Client: How does a binder cover a site where exposed strands mix greasy side chains with histidines, tyrosines and backbone groups that need hydrogen bonds? My target is a Methylobacter transposase IS200-like domain-containing protein.

Its sequence: MPSRRVAADLNAGTYYLTLTIQRWYYLFDRHNRWQILAESLRYCQENKGLELNGYVFMLNHLHLIATSPDMAGFLRDFKRFTSVKFKNNLETTEPSVLKLFVDDDGKYRFWIDTKPVSP

My starting 83-residue minibinder: MEDEVELPPGVDLEKVKKAVKKKVKGNKIISSLFDLMFKDVIESVEREKKKGISGRVKLGVQDALSKELRKELKKELEEIRNE

Backbone model:
């Protein structure tokens, strides 16, 4: 079933976003994994037109207040960038944990669906 | 990110919210979104503490906010360190 709110509501604008790791796993509790988030956000600021008004990194999710010309594109790219980096980091730091994020198709999935709040 | 501040688990998040809100009060949209974000953050930290988890967070703000935020938080961070 399509998610009309997520696809239809994510255009240019300012949003409050919460991005959560699958299973609410405490992925960011160790191995400097907050840095993966910070680096990926910086890349989006430099290359994707993202403006960050503020953010909070927690141990299993993050909150963003952000402005983008294409918020859906930002979310897609950010989730893709971080997923590659999570996989690479877990392969060397905690390979047994990586197995928690393999879906039924054998693909890696780290993020739960995002629930944006617009003004 | 140069304007990041890692907040230890004992920090007073209401003080952090107040400091951030002071710097964004000229923008009602952004200010109201920070209200929602801090409400969620405070609730999440409270849940983590009940589970025995550290509750530590990293806060990032636009450059213009970080210097004043660091000054206001310096006292809180020194108090936690000395306990």
């Amino acid at each position: 079933m399509p998610s009309r709110r997520v696809a239809a509501d994510l255009n240019a604008g300012t949003y409050y976003l919460t991005l959560t790791i699958q299973r609410w796993y405490y992925l960011f509790d160790r191995h400097n994994r907050w840095q993966i988030l910070a680096e990926s956000l910086r890349y989006c600021q430099e290359n994707k037109g993202l403006e960050l008004n503020g953010y909070v990194f927690m141990l299993n999710h993050l909150h963003l207040i952000a402005t983008s010309p294409d918020m859906a594109g930002f979310l897609r790219d950010f989730k893709r960038f971080t997923s590659v980096k999570f996989k690479n980091n877990l392969e060397t730091t905690e390979p047994s944990v990586l197995k928690l994020f393999v879906d039924d198709d054998g693909k890696y999935r780290f993020w739960i669906d995002t629930k944006p709040v617009s003004p | 990110m140069e304007d990041e501040v890692e907040l230890p688990p004992g920090v007073d998040l209401e003080k952090v919210k107040k400091a951030v809100k002071k710097k964004v009060k000229g923008n009602k949209i952004i200010s109201s979104l920070f209200d929602l974000m801090f409400k969620d953050v405070i609730e999440s930290v409270e849940r983590e503490k009940k589970k025995g988890i550290s509750g530590r967070v990293k806060l990032g703000v636009q450059d213009a906010l970080s210097k004043e935020l660091r000054k206001e938080l310096k006292k809180e961070l020194e108090e936690i360190r000395n306990e």

Consultant: The binder lays its second helix across those strands and pairs a short strand with target Tyr55 and Phe57. All structures and outcomes here are computed, not measured.

Client: After changing Ile30 to Leu, Ser32 to Glu and Ser54 to Lys, how well does it bind?

Consultant: Probably better, making this the best design so far. Leu30 keeps the contact with target Asn53, Glu32 newly reaches target Pro2, and position 54 still only grazes target Leu59. Binder Arg56 loses its salt bridge to target Asp29. No single replacement can take the credit.

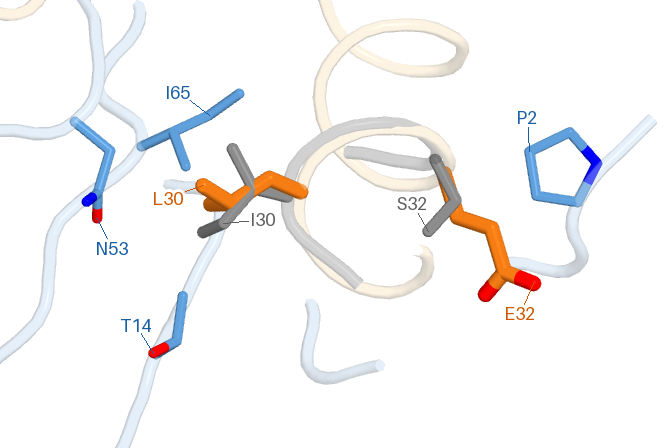
Ile30 to Leu and Ser32 to Glu, old side chains gray and new orange, with target Pro2 and Asn53 in blue. In every panel, a dashed line is a polar contact in that particular model; the text follows the consensus of the predictions, so the two can differ.

Client: Building on that, would you expect Asp40 to Leu with Glu48 to Ile to help?

Consultant: No, they should greatly hinder engagement. No reliable pose emerges, but leucine cannot reproduce Asp40's salt bridge to target Arg4 or hydrogen bond to target Tyr16. That seems the likelier cost, since Glu48 hardly meets the target.

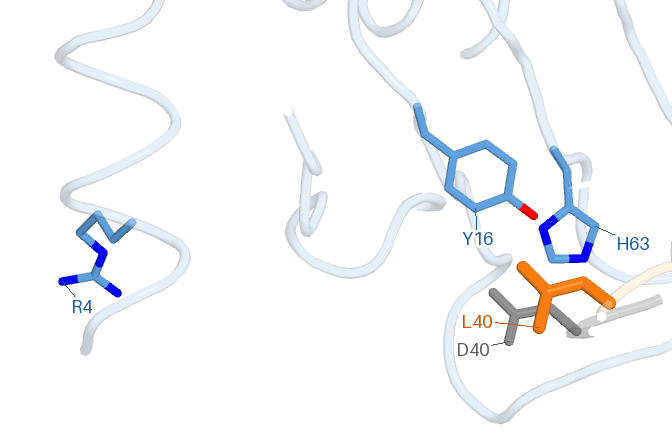
Asp40 to Leu, with target Arg4, Tyr16 and His63.

Client: Do Glu32 to Asp and Glu48 to Asp tighten or loosen the modelled complex?

Consultant: Neither, so both glutamates stay. The shorter acids preserve the charge, and Asp32 still meets target Pro2. Asp48 adds a hydrogen bond to target Tyr26 without evident net benefit.

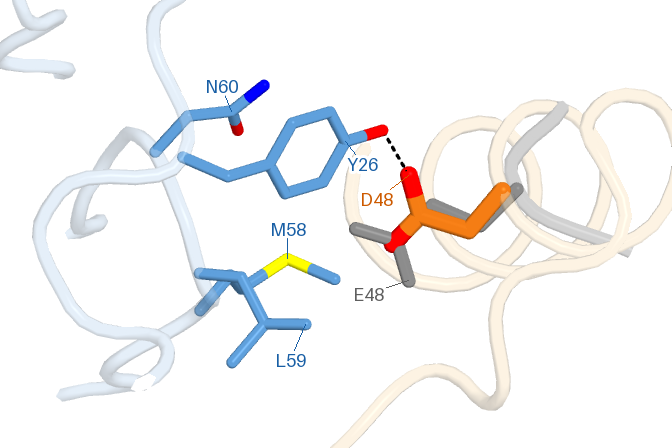
Glu48 to Asp, near target Tyr26 and Asn60.

Client: Do Met1 to Gln, Asp40 to Gln and Gly60 to His weaken or strengthen binding?

Consultant: They weaken predicted binding. Binder Met1 nestles among target Ala38, Leu41, Leu52, Tyr55 and Phe57, whereas polar glutamine only skims that area. Gln40 loses the salt bridge and hydrogen bond, while His60 keeps the backbone bond to target Tyr55. Either glutamine could be responsible.

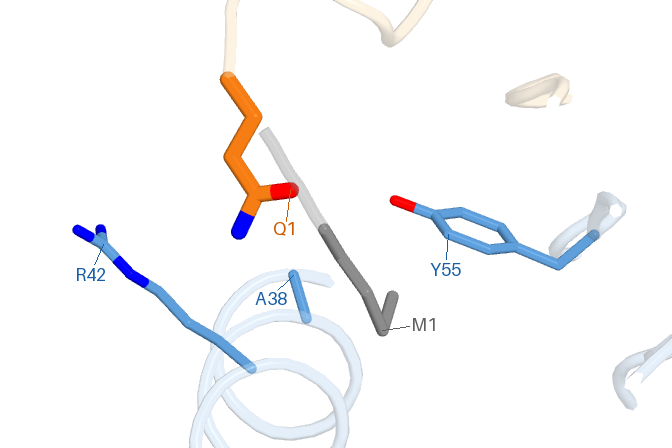
Met1 to Gln, with the old binder overlaid on the new pose, near target Ala38, Arg42 and Tyr55.

Client: Is binding enhanced by Glu4 to Met with Leu36 to Asn?

Consultant: No, the prediction is essentially unaltered. Met4 trades a hydrogen bond to target Tyr55 for packing against it and Phe57. Asn36 leaves target Pro2 but hydrogen-bonds through its backbone to target Arg4. These exchanges may cancel out.

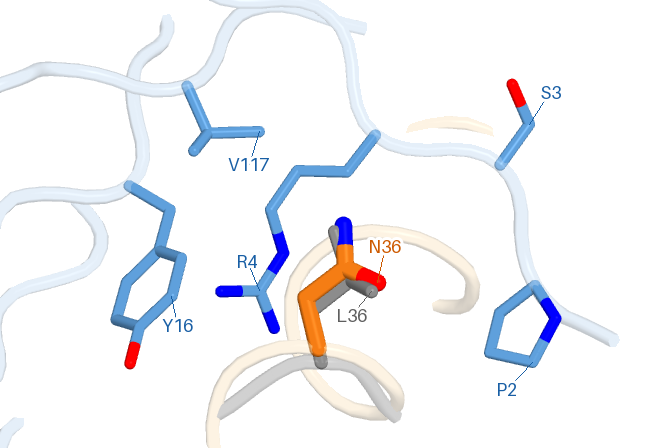
Leu36 to Asn, beside target Pro2, Arg4 and Tyr16.

Client: How well does it bind after Leu30 to Glu and Glu48 to Phe?

Consultant: Probably far less well. Glu30 gains a hydrogen bond to target Asn53, and Phe48 rests against target Tyr26, Met58 and Leu59, so the new contacts don't explain the drop. Partly burying a charge at position 30 is one possibility.

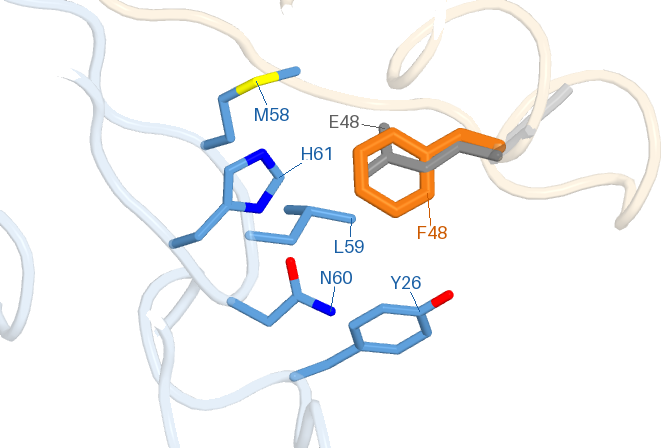
Glu48 to Phe, with target Tyr26, Met58 and Leu59.

Client: Would Val41 to Ala help it engage?

Consultant: No, it should hinder engagement. Valine sits against target Val56 and His63, which alanine scarcely reaches. The smaller side chain presumably leaves a gap beneath the helix.

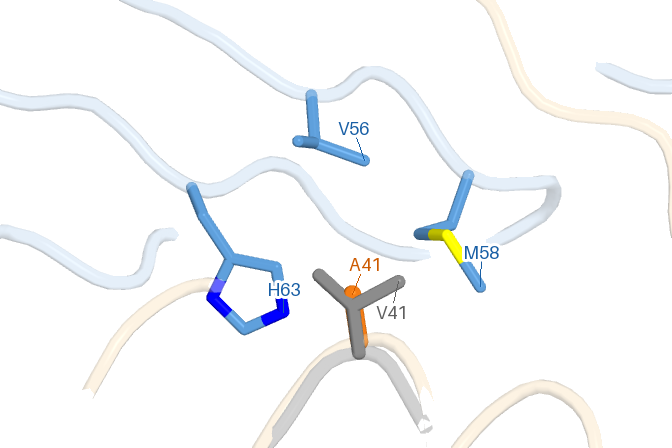
Val41 to Ala, facing target Val56, Met58 and His63.

Client: Do Met37 to Leu and Gly55 to Ser tighten or loosen the complex?

Consultant: They tighten it in the model, and both carry forward. Leu37 covers the same target residues as methionine: Tyr16, Val56, His63 and Ile65. Ser55 makes no lasting contact, while binder Gln62 gains a hydrogen bond to target Asn53. Which replacement helps is unclear.

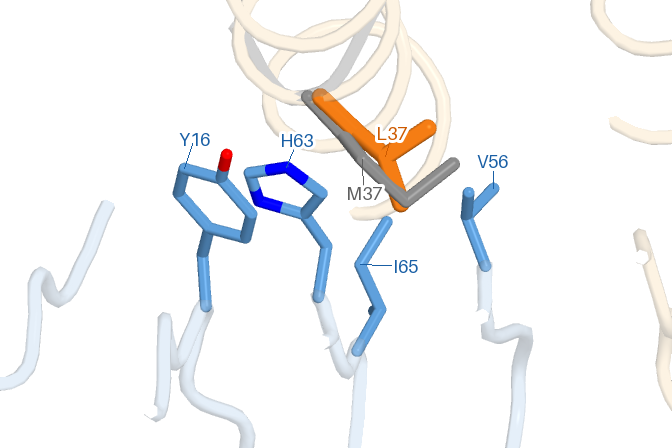
Met37 to Leu, among target Tyr16, Val56, His63 and Ile65.

Client: Does Ile29 to Glu weaken or strengthen binding?

Consultant: Neither; predicted binding is steady, and Ile29 stays. Both side chains lean on target Pro119, suggesting a spot exposed enough to accept a charge.

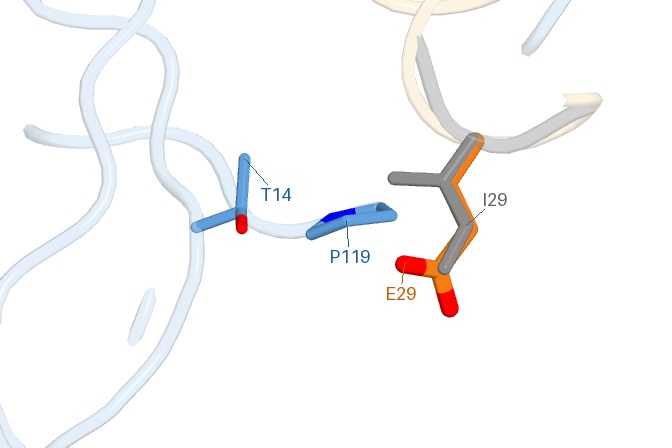
Ile29 to Glu, near target Thr14 and Pro119.

Client: Is binding enhanced by the Leu30 to Tyr variant?

Consultant: Yes, by prediction, and it becomes the best design so far. Tyrosine keeps leucine's packing against target Asn53 and adds a hydrogen bond, plausibly satisfying that amide without introducing a charge. Binder Gln62 also settles against target Leu52 and Tyr55, though it loses a hydrogen bond to Asn53.

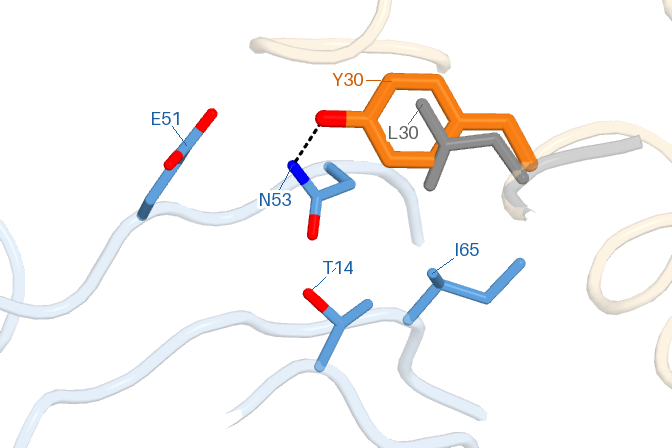
Leu30 to Tyr, with target Glu51, Asn53 and Ile65.

Client: After Glu48 to Leu, how well does it bind?

Consultant: Probably about as well, so Glu48 remains. Leucine lies against target Tyr26, which glutamate only brushes, but extra grease here apparently buys little.

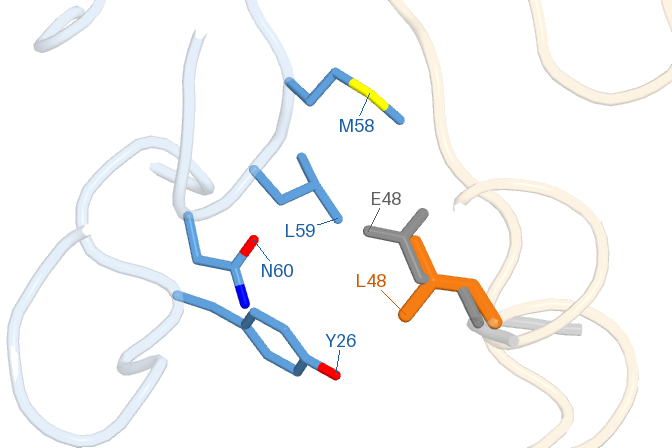
Glu48 to Leu, beside target Tyr26 and Met58.

Client: Would you expect returning Leu37 to Met to help?

Consultant: No, modelled engagement seems unaffected, and Leu37 stays. Both hydrophobic side chains cover the same patch. This hints that Ser55 contributes to the earlier gain, although Tyr30 now makes the comparison imperfect.

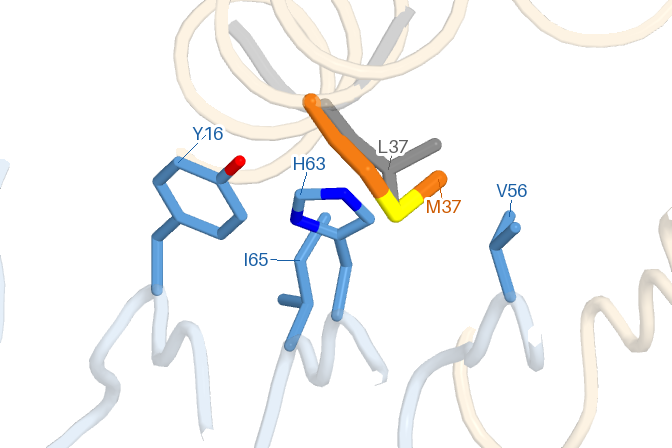
Leu37 to Met, among target Tyr16, Val56, His63 and Ile65.

Client: Does Leu36 to Phe tighten or loosen the complex?

Consultant: It loosens the modelled complex. The ring retains target Pro2 and Tyr16 and adds Arg4 and Val117, but binder Leu59 and Gln62 lose packing on target Val56, Leu52 and Tyr55. Its bulk may shift how the binder sits.

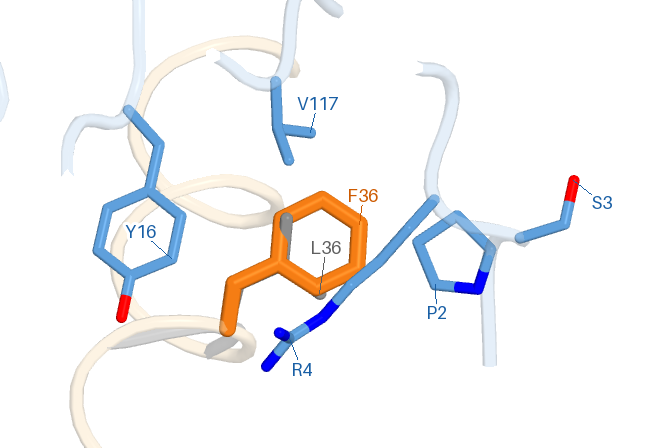
Leu36 to Phe, with target Pro2, Arg4, Tyr16 and Val117.

Client: Does Asp35 to Val weaken or strengthen binding?

Consultant: It sharply weakens predicted binding. Neither residue holds a target contact, so the cause looks indirect, perhaps involving the binder's own fold. Elsewhere, binder Glu4 loses its hydrogen bond to target Tyr55, and binder Glu6 leaves target Trp34.

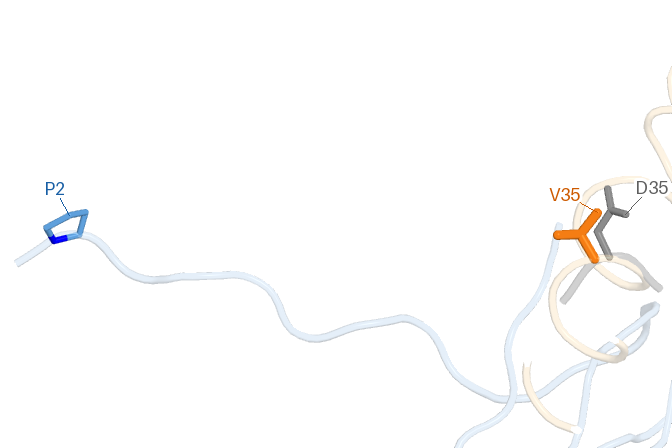
Asp35 to Val, with target Pro2.

Client: Does Glu32 to Lys enhance binding?

Consultant: No, predicted binding is diminished. Glu32 has no stable partner in this design, and lysine merely brushes target Pro119, so direct contacts explain little. A positive charge may be unwelcome near the target's arginine-bearing N-terminus.

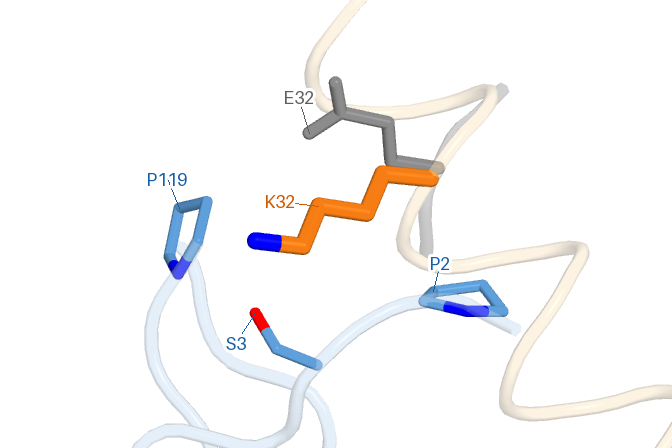
Glu32 to Lys, near target Pro2, Ser3 and Pro119.

Client: How well does it bind after Ile29 to Leu?

Consultant: Probably much as before, so Ile29 is kept. Leucine retains target Pro119 and adds Thr14, while binder Leu33 slips off Pro119. Position 29 again looks tolerant.

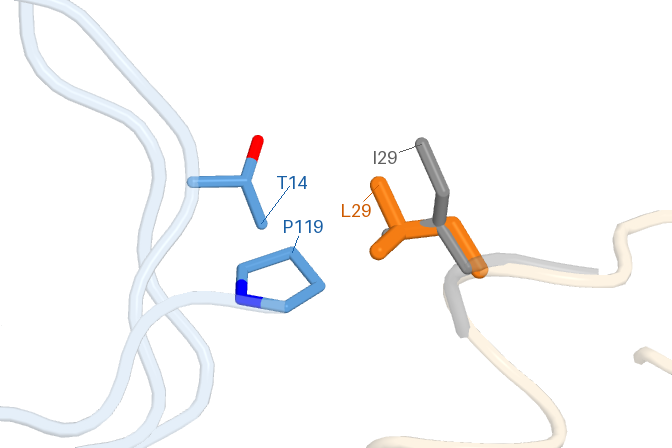
Ile29 to Leu, beside target Thr14 and Pro119.

Client: Would Glu4 to Ile, Glu32 to Trp and Leu33 to Lys help?

Consultant: No, they should hinder engagement. Ile4 swaps the hydrogen bond to target Tyr55 for packing, and Trp32 reaches target Val117. Lys33 leaves target Pro119 and stretches along Thr14, Tyr15, Tyr16 and Ile65. Its charge may suit that largely nonpolar surface poorly, but losing the acids could also matter.

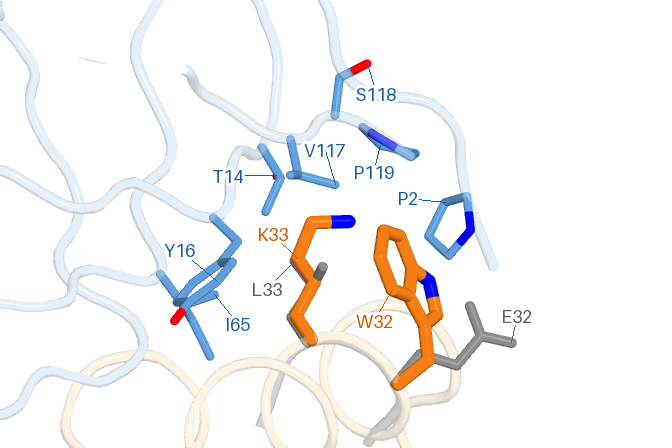
Leu33 to Lys and Glu32 to Trp, with target Tyr16, Ile65 and Val117.

Client: Do Phe34 to Tyr and Ser44 to Asp tighten or loosen the complex?

Consultant: They loosen it in the model. Tyr34 stays on target Ile65 and adds hydrogen bonds to Asn53. Asp44 bonds to target His61, as serine does, and also His63. The new bonds may not repay stripping water from these polar groups, and binder Val41 loses target Met58.

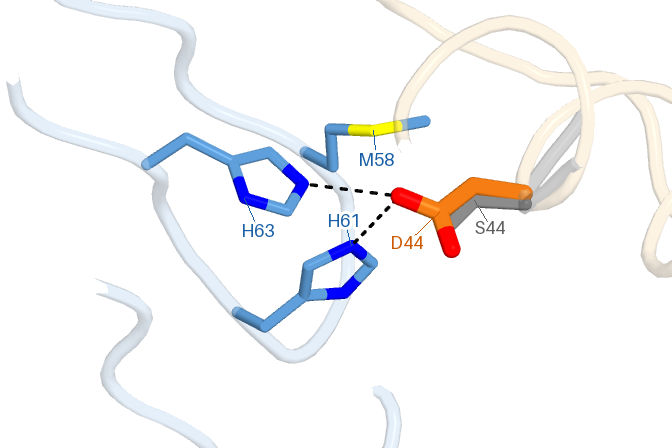
Ser44 to Asp, facing target Met58, His61 and His63.

Client: Do Lys39 to Met, Asp40 to Leu and Lys58 to Arg weaken or strengthen binding?

Consultant: They greatly weaken predicted binding, leaving no trustworthy pose. Met39 removes a like charge near target Arg4, and Arg58 replaces a lysine lying against target Trp34 and Phe57. I suspect the loss of Asp40's bonds, since every variant replacing it fares worse, though none changes it alone.

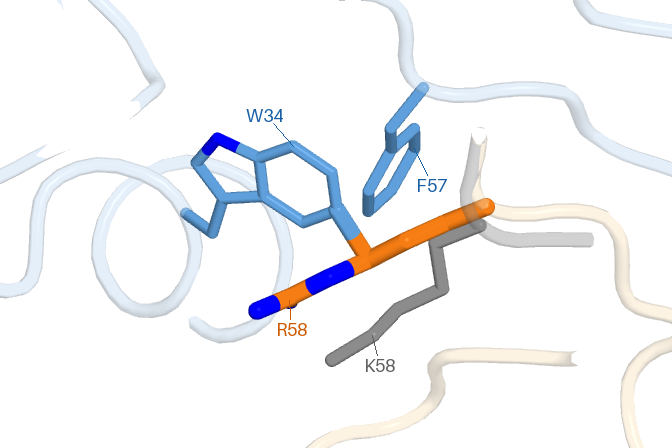
Lys58 to Arg, with target Trp34 and Phe57.

Client: Which design is best overall?

Consultant: The one carrying Ile30 to Tyr, Ser32 to Glu, Met37 to Leu, Ser54 to Lys and Gly55 to Ser. It has a confidently modelled interface and is predicted to bind far better than the start.

Its sequence: MEDEVELPPGVDLEKVKKAVKKKVKGNKIYSELFDLLFKDVIESVEREKKKGIKSRVKLGVQDALSKELRKELKKELEEIRNE

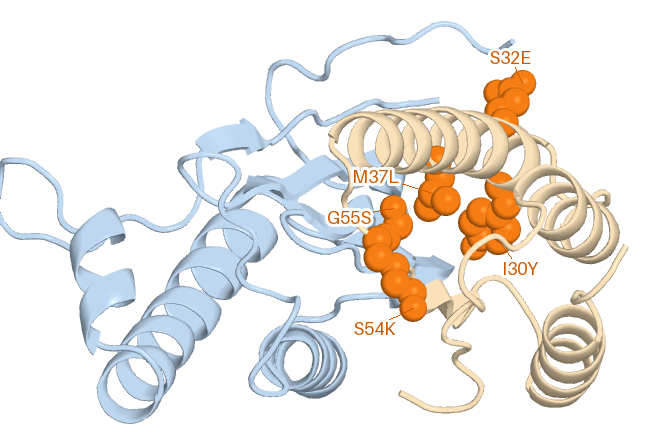
The final complex, target pale blue and binder pale orange, with side chains that differ from the start as orange spheres.

Client: So what does this target want from a binder?

Consultant: The predictions favor a hydrophobic helix face, with binder Leu33, Phe34, Leu36, Leu or Met at 37, and Val41 covering target Tyr16, Val56, His63 and Ile65. Around it they favor specific polar partners: Tyr30 for target Asn53, Asp40 for target Arg4 and Tyr16, and Ser44 for target His61. Binder Lys58, Gly60 and residues 62 to 64 pair with the target's backbone. Support for positions 33, 34, 40 and 44 comes only from combined replacements.

Binder positions 29 and 48 allow some variety, while Glu32 and Asp35 are worth keeping despite lacking steady contacts. The predictions argue against shrinking position 41, enlarging 36 and, less certainly, adding charges at 30, 33 or 44. Extra contacts alone do not reliably improve predicted binding.